A tryptophan on a helix of the DUF4248 domain-containing protein from Bacteroides is the landmark of this site, which combines aromatic side chains with a stretch of charged and polar ones. The binder is a 94-residue minibinder. All structures and changes in binding described here come from computation, not from experiment.

The target sequence: MKTSNENEEEMEEREWVINGFKTFSAIAQEYFPEYSNADTASKRMRNEIELDKQLFDELKAAHYVHETTRLSPKQQQILFMTWGPEKIILR

The starting binder: SKEMKRLVKEGEKIADGYNPKKPAKPLLEAAKKVLDRLDKAISAMPNPSLAFILFQMRINRIKSQIDKAEDADDAAAIVFKMRMLFKNLKRALQ

Predicted complex (target, then binder):
Amino acid sequence: MKTSNENEEEMEEREWVINGFKTFSAIAQEYFPEYSNADTASKRMRNEIELDKQLFDELKAAHYVHETTRLSPKQQQILFMTWGPEKIILR
Amino acid sequence: SKEMKRLVKEGEKIADGYNPKKPAKPLLEAAKKVLDRLDKAISAMPNPSLAFILFQMRINRIKSQIDKAEDADDAAAIVFKMRMLFKNLKRALQ
């Protein structure tokens, strides 16, 4: 049996790996871990993106739309550069 | 450093005082002073890691957004980004 609960706290040291497309909801749960429901985390992340005029413009230039369900590597990079974390691994 | 830890605590306190029903300008101007001091503290580091260079970049983007802020949406977005910045910076300073 793994000790995942303690490893989750260690995962907050947070290397964000960019390796192709990643689902919007997976990234949202990383930023908003207080929500157990992935749909709730996604709604919160979409709201925070679209509320931020500069971030929204940057993501739109990288082809983000309201209906986006997967983030491209470029979109992930823009988000990480804006919100963190400071460790990004490209693969 | 002790100075940066104190500034992060001050910044968190300012962000925690955010009330969307009140004008944000006094809060944002107070936050900008803390961000300026953090910027200077990072600039004074002899060999800043890439993480601290990225913190400085983020600080300067937020300062610019404070200068351009026009409405409640701008203020809310700025406060959110400041909370993320201070959380990550606090972790990095541990």

The binder presents helices 3 and 4. Helix 4 meets that tryptophan, target Trp83, along with target Tyr31, Phe32, Asp52 and Lys53, while helix 3 lies by target Met81 and Gln54. Every mutation is in the binder, and each variant is built on and compared with the incumbent, the best design so far.

The first variant is p.Ala51Ser + p.Met84Leu. Binder Ala51, on helix 3, has no steady partner, and Met84, on helix 4, rests against target Tyr31. Predicted binding is about the same, so the starting design stays. The serine grazes target Glu86 and the leucine leans on target Trp83, perhaps trading one aromatic neighbor for an equally useful one.

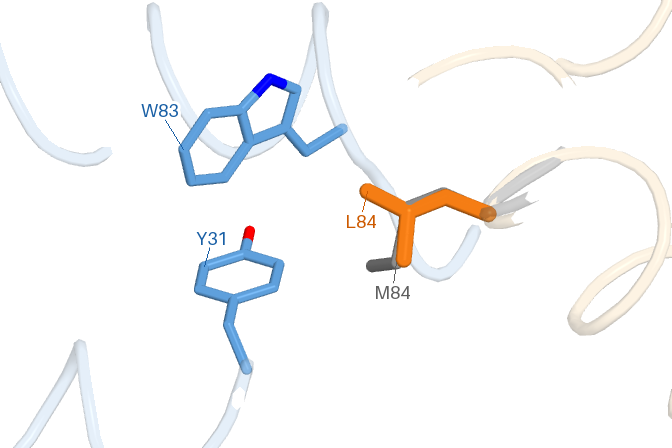
The p.Met84Leu site with target Tyr31 and Trp83, showing the old side chain in gray, the new one in orange and target residues in blue. Only one of the repeated predictions is pictured each time, with dashes for its possible hydrogen bonds; the description keeps to bonds found in a majority of the models.

In p.Leu54His + p.Arg91Ile, the helix 3 leucine being replaced lies against target Met81, and the helix 4 arginine just reaches target Glu12. The pair is expected to enhance affinity and becomes the incumbent. The histidine contacts target Met81 and Glu86, and the isoleucine meets target Glu13. Binder Arg58 also moves its hydrogen bonding from the backbone of target Phe80 and Met81 to that of Trp83. Any of these could contribute.

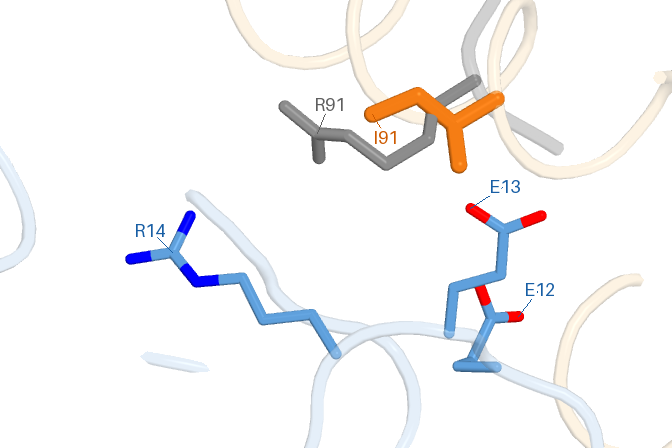
The p.Arg91Ile mutation beside target Glu12, Glu13 and Arg14.

Both mutations in p.Lys63Leu + p.Gln65Asn fall on helix 3, where the lysine has no steady contact and the glutamine hydrogen-bonds to target Asp52 and Gln54. Predicted binding is stronger, and both are carried forward. The leucine stays clear of the target, while the shorter amide keeps the bond to Gln54. Binder Arg61 gains packing against target Gln54 and Thr82, and binder Lys81 against Thr82. A closer fit may be the reason, though neither mutation can be credited alone.

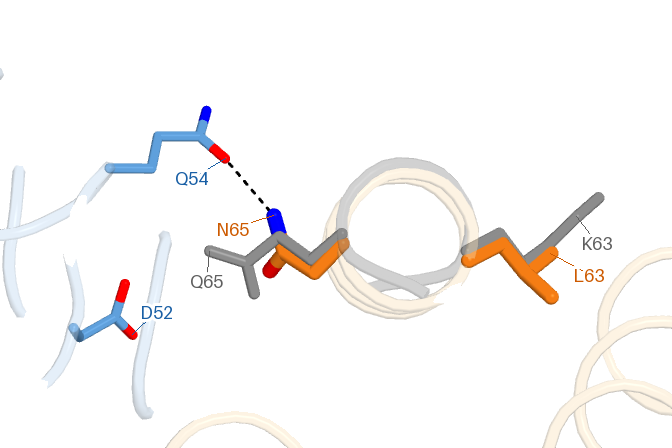
The p.Lys63Leu + p.Gln65Asn mutations with target Asp52 and Gln54.

Next, p.Asn65Gln + p.Met84Arg changes the asparagine bonded to target Gln54 and the methionine on target Tyr31. This is computed to be unfavorable. The glutamine still bonds to Gln54, and the arginine touches target Tyr31 and Trp83 while hydrogen-bonding to the backbone of Trp83 and Pro85. Binder Arg61, however, loses its packing against target Thr82, which may outweigh those additions.

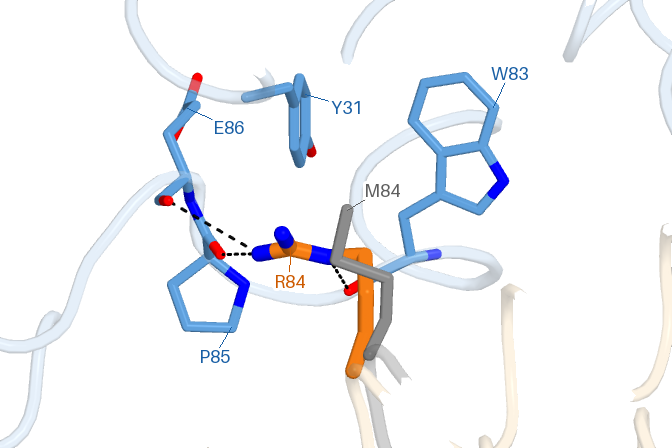
The p.Met84Arg mutation among target Tyr31, Trp83, Pro85 and Glu86.

The variant p.His54Phe + p.Asn65Gln pairs the same reversion, at the residue bonded to target Gln54, with replacement of a histidine that now only brushes target Met81. It is expected to reduce affinity. The phenylalanine settles against Met81 and the glutamine bonds to target Asp52 and Gln54, so the contacts do not explain the loss. Glutamine is common to both setbacks, suggesting that asparagine suits binder position 65 better.

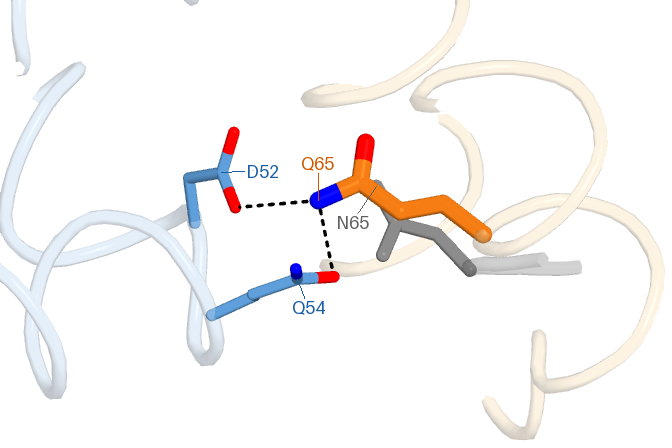
The p.Asn65Gln mutation next to target Asp52 and Gln54.

With p.Phe80Tyr + p.Lys81Val we reach the middle of helix 4. Binder Phe80 nestles among target Phe32, Glu48 and Trp83, and binder Lys81 forms a salt bridge with target Asp52 and touches Thr82. Predicted binding is far weaker, and the binder cannot be placed reliably. Burying a hydroxyl could be costly, as could losing the charge pair.

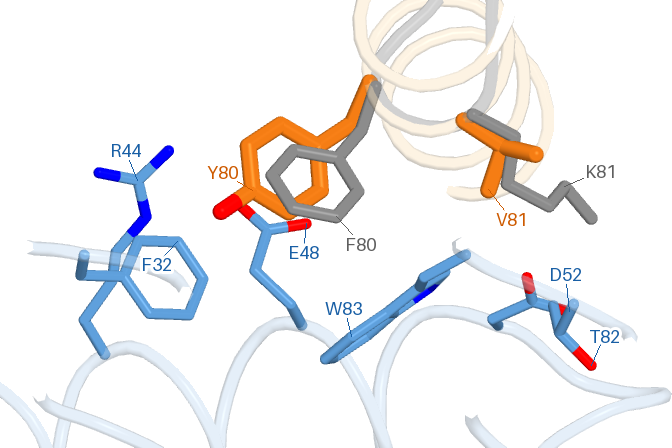
The p.Phe80Tyr + p.Lys81Val variant laid onto the incumbent's pose, near target Phe32, Glu48, Asp52 and Trp83.

In p.Arg61Leu + p.Ala77Tyr, the original arginine reaches from helix 3 across target Gln54, hydrogen-bonding to Thr82 and pairing with Glu58. The alanine, on helix 4, sits against target Asp52. The result is computed to be strongly unfavorable, with no dependable model of the complex. Leucine cannot make the arginine's polar bonds, and a tyrosine ring probably overfills the space a methyl group occupied.

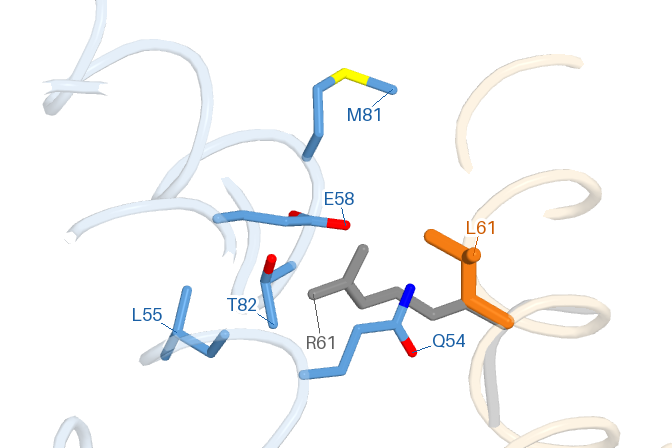
The p.Arg61Leu mutation overlaid on the incumbent's pose, with target Gln54, Glu58 and Thr82.

The variant p.Lys81Leu + p.Met84Arg replaces the lysine paired with target Asp52 and the methionine beside target Tyr31. Expected affinity hardly moves, and the incumbent stays. The leucine only skims target Asp52, Thr82 and Trp83, while the arginine again bonds to the backbone of target Trp83 and Pro85. Binder Arg61 and Asn65 lose hydrogen bonds, but packing grows elsewhere, so gains and losses may cancel.

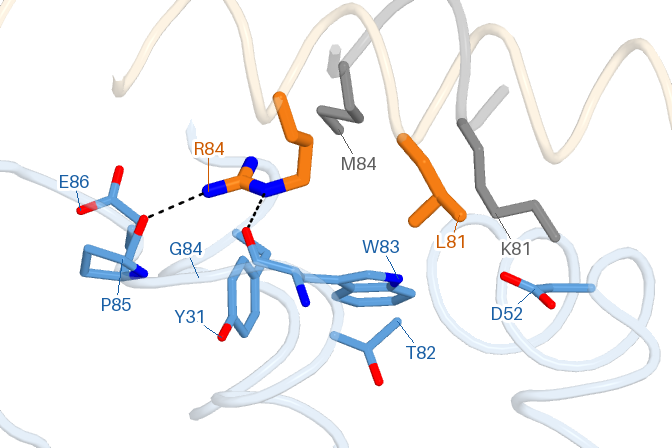
The p.Lys81Leu + p.Met84Arg mutations with target Tyr31, Asp52, Trp83 and Pro85.

For p.Arg61Met + p.Ala76Ile, the starting points are the arginine engaging target Gln54, Glu58 and Thr82 and a helix 4 alanine at the edge of target Leu51. The change is computed to be roughly neutral. In a shifted pose, the methionine retains contact with Thr82, the isoleucine presses against Leu51, and binder Arg58 pairs with target Glu86. The new contacts plausibly offset the lost polar bonds.

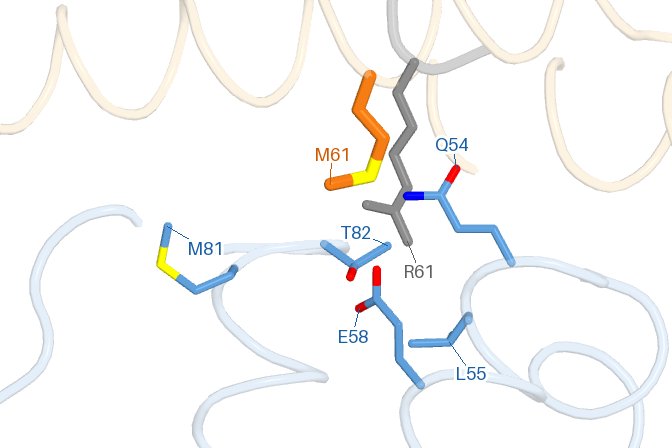
The p.Arg61Met mutation facing target Gln54, Glu58 and Thr82.

Then p.Arg58Tyr + p.Phe80Tyr alters the helix 3 arginine bonded to the backbone of target Trp83 and the ring lodged by target Phe32, Glu48 and Trp83. It is expected to reduce affinity sharply, and no trustworthy pose emerges. The added hydroxyl at binder position 80 is again a suspect, although losing the backbone bond may also matter.

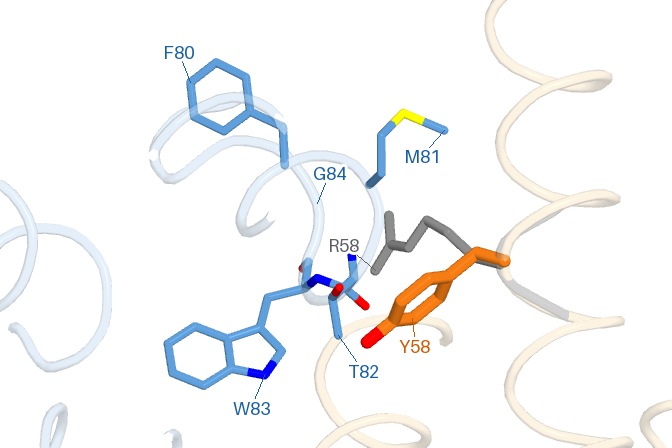
The p.Arg58Tyr mutation laid onto the incumbent's pose, alongside target Phe80 through Gly84.

In p.Ala77Arg + p.Met84Val, the outgoing residues touch target Asp52 and Tyr31, respectively. Predicted binding is much weaker, and the binder's placement is uncertain. An arginine near an aspartate sounds attractive, but it may have no room here. Valine, branched at its beta carbon, is also a poorer helix former than methionine and has less reach.

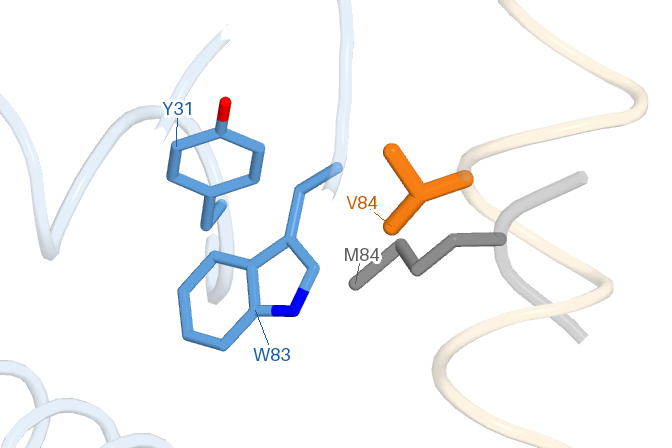
The p.Met84Val mutation with target Tyr31 and Trp83.

The variant p.Arg61Ala + p.Phe80Met exchanges the arginine spanning target Gln54, Glu58 and Thr82 and the ring against target Phe32, Glu48 and Trp83. It is computed to be unfavorable. The methionine keeps the ring's partners, but the alanine reaches nothing steadily, the pose shifts, and binder Met57 leaves target Met81. A looser hold by helix 3 is a plausible cause.

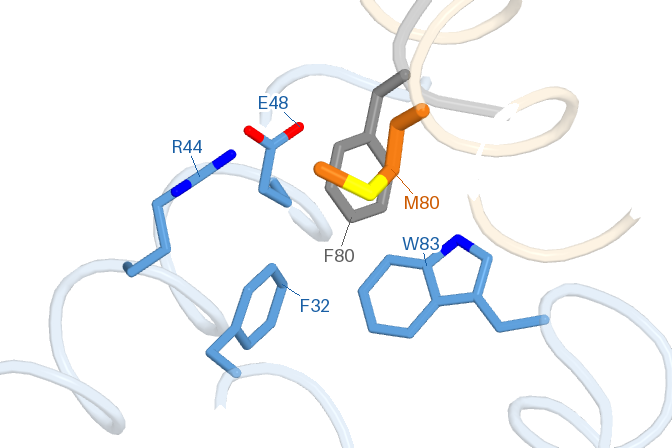
The p.Phe80Met mutation among target Phe32, Arg44, Glu48 and Trp83.

With p.Lys81Tyr + p.Ile91Val, the changes fall on the lysine bridging to target Asp52 and an isoleucine that has no steady contact in the incumbent. A large loss of affinity is expected, and the complex cannot be modelled with confidence. Since a variant with leucine at binder position 81 is tolerated, tyrosine's bulk seems a likelier cause than the missing charge alone.

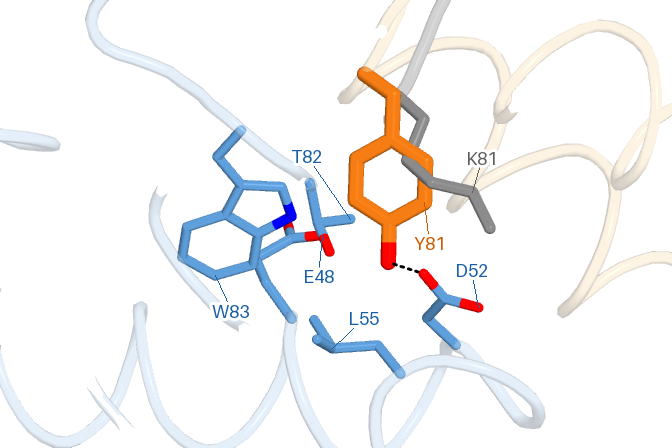
The p.Lys81Tyr mutation near target Asp52, Thr82 and Trp83.

Both residues changed in p.His54Val + p.Asn88Val make glancing contacts, the histidine with target Met81 and the helix 4 asparagine with target Trp83, Gly84 and Pro85. Predicted binding is weaker. Binder Val54 grazes target Phe80, and binder Val88 rests on target Ile88. The contacts offer little explanation, though the valines may strain their helices.

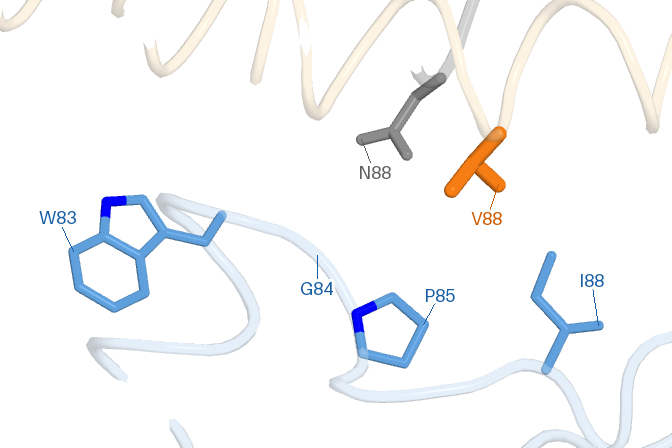
The p.Asn88Val mutation with target Trp83, Gly84, Pro85 and Ile88.

In p.Met84Ser + p.Asn88Tyr, that same lightly engaged asparagine changes along with the methionine on target Tyr31. The combination is computed to be highly unfavorable. The serine bonds to the backbone of target Trp83, and the tyrosine lies over target Gly84 and Pro85. Unlike leucine or arginine, serine leaves binder position 84 without packing against an aromatic ring, which may be part of the cost.

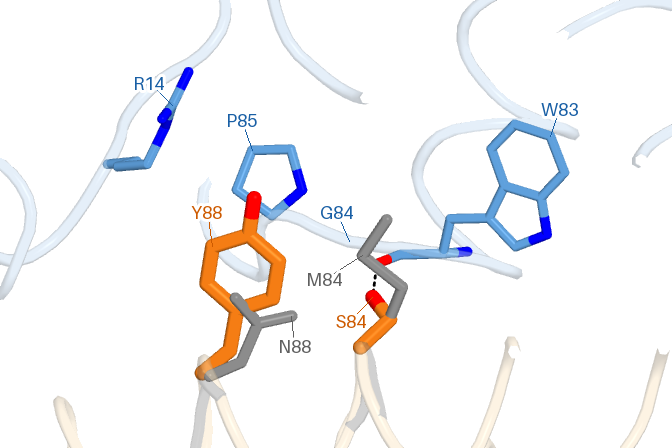
The p.Met84Ser + p.Asn88Tyr mutations, with the old binder laid onto the new pose, by target Arg14, Trp83, Gly84 and Pro85.

The variant p.Arg61Asn + p.Ala92Leu replaces the arginine paired with target Glu58 and a helix 4 alanine with no steady partner. This is expected to reduce affinity. The pose shifts, with the asparagine bonding to target Gln54 and the leucine just reaching target Ile88. A short, neutral amide presumably cannot make up for the salt bridge and the contact with target Thr82.

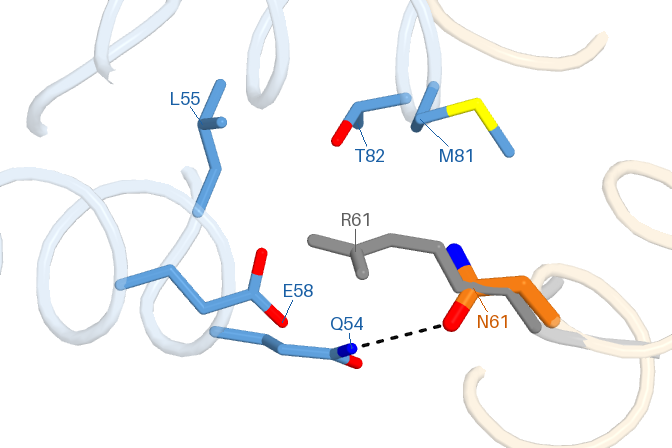
The p.Arg61Asn mutation opposite target Gln54, Glu58 and Thr82.

On helix 4, p.Asp73Gly + p.Phe80Leu changes an aspartate lying against target Leu51 and the ring among target Phe32, Glu48 and Trp83. Predicted binding is essentially unchanged. The pose shifts and the glycine scarcely meets Leu51, but the new leucine keeps the ring's partners, and binder Met84 gains contact with target Phe32. This pocket apparently accepts a nonpolar side chain without requiring an aromatic one.

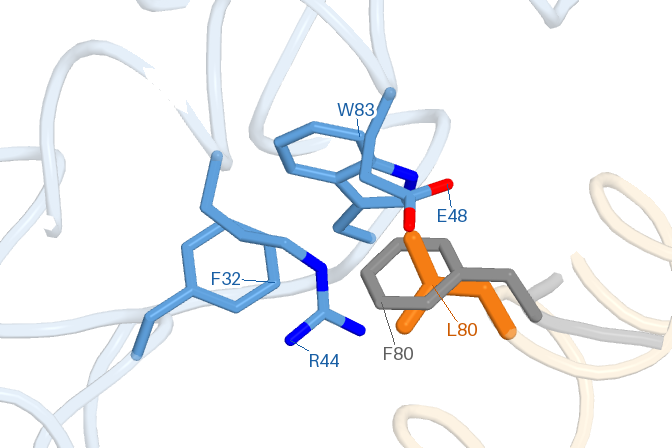
The p.Phe80Leu mutation with target Phe32, Arg44, Glu48 and Trp83.

In p.Asp74Asn + p.Phe80Tyr, the helix 4 aspartate being replaced forms a salt bridge with target Lys53, and the phenylalanine occupies that same pocket. The pair is expected to reduce affinity greatly and yields no reliable pose. Every variant with tyrosine at binder position 80 behaves this way, which implicates the hydroxyl, although each also removes a charged interface residue.

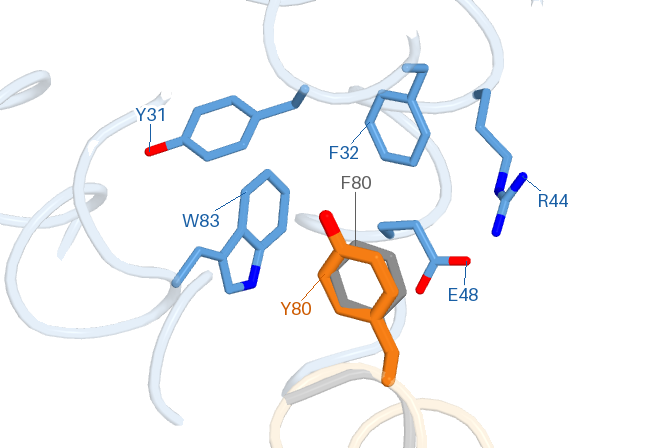
The p.Phe80Tyr mutation laid onto the incumbent's pose, among target Tyr31, Phe32, Glu48 and Trp83.

The best design overall is p.Leu54His + p.Lys63Leu + p.Gln65Asn + p.Arg91Ile, with stronger predicted binding than the start and a confidently modelled interface.

Its sequence: SKEMKRLVKEGEKIADGYNPKKPAKPLLEAAKKVLDRLDKAISAMPNPSLAFIHFQMRINRILSNIDKAEDADDAAAIVFKMRMLFKNLKIALQ

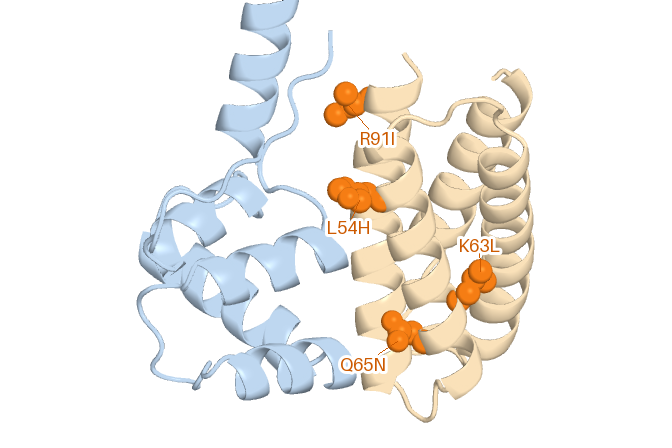
The whole final complex, with the target in pale blue, the binder in pale orange and side chains that differ from the start as orange spheres.

On helix 4, the predictions favor a nonpolar side chain at binder position 80, against target Phe32, Glu48 and Trp83. Phenylalanine serves, and leucine appears acceptable. They also favor a small residue at binder position 77, close to target Asp52, and enough length at position 84 to reach target Tyr31 or Trp83. Around these, binder Asp71 and Asp74 pair with target Lys53, and binder Lys81 with target Asp52, though that last bridge seems replaceable when other contacts compensate.

On helix 3, the predictions favor arginine at position 61 to span target Gln54, Glu58 and Thr82, and asparagine at position 65 to bond with Gln54. Binder Met57 covers target Met81, and binder Arg58 holds the backbone of target Trp83. They argue against tyrosine at binder position 80 or 81, bulk at 77, and short side chains at 61 or 84. Because the mutations all come in pairs, each of these preferences remains an inference.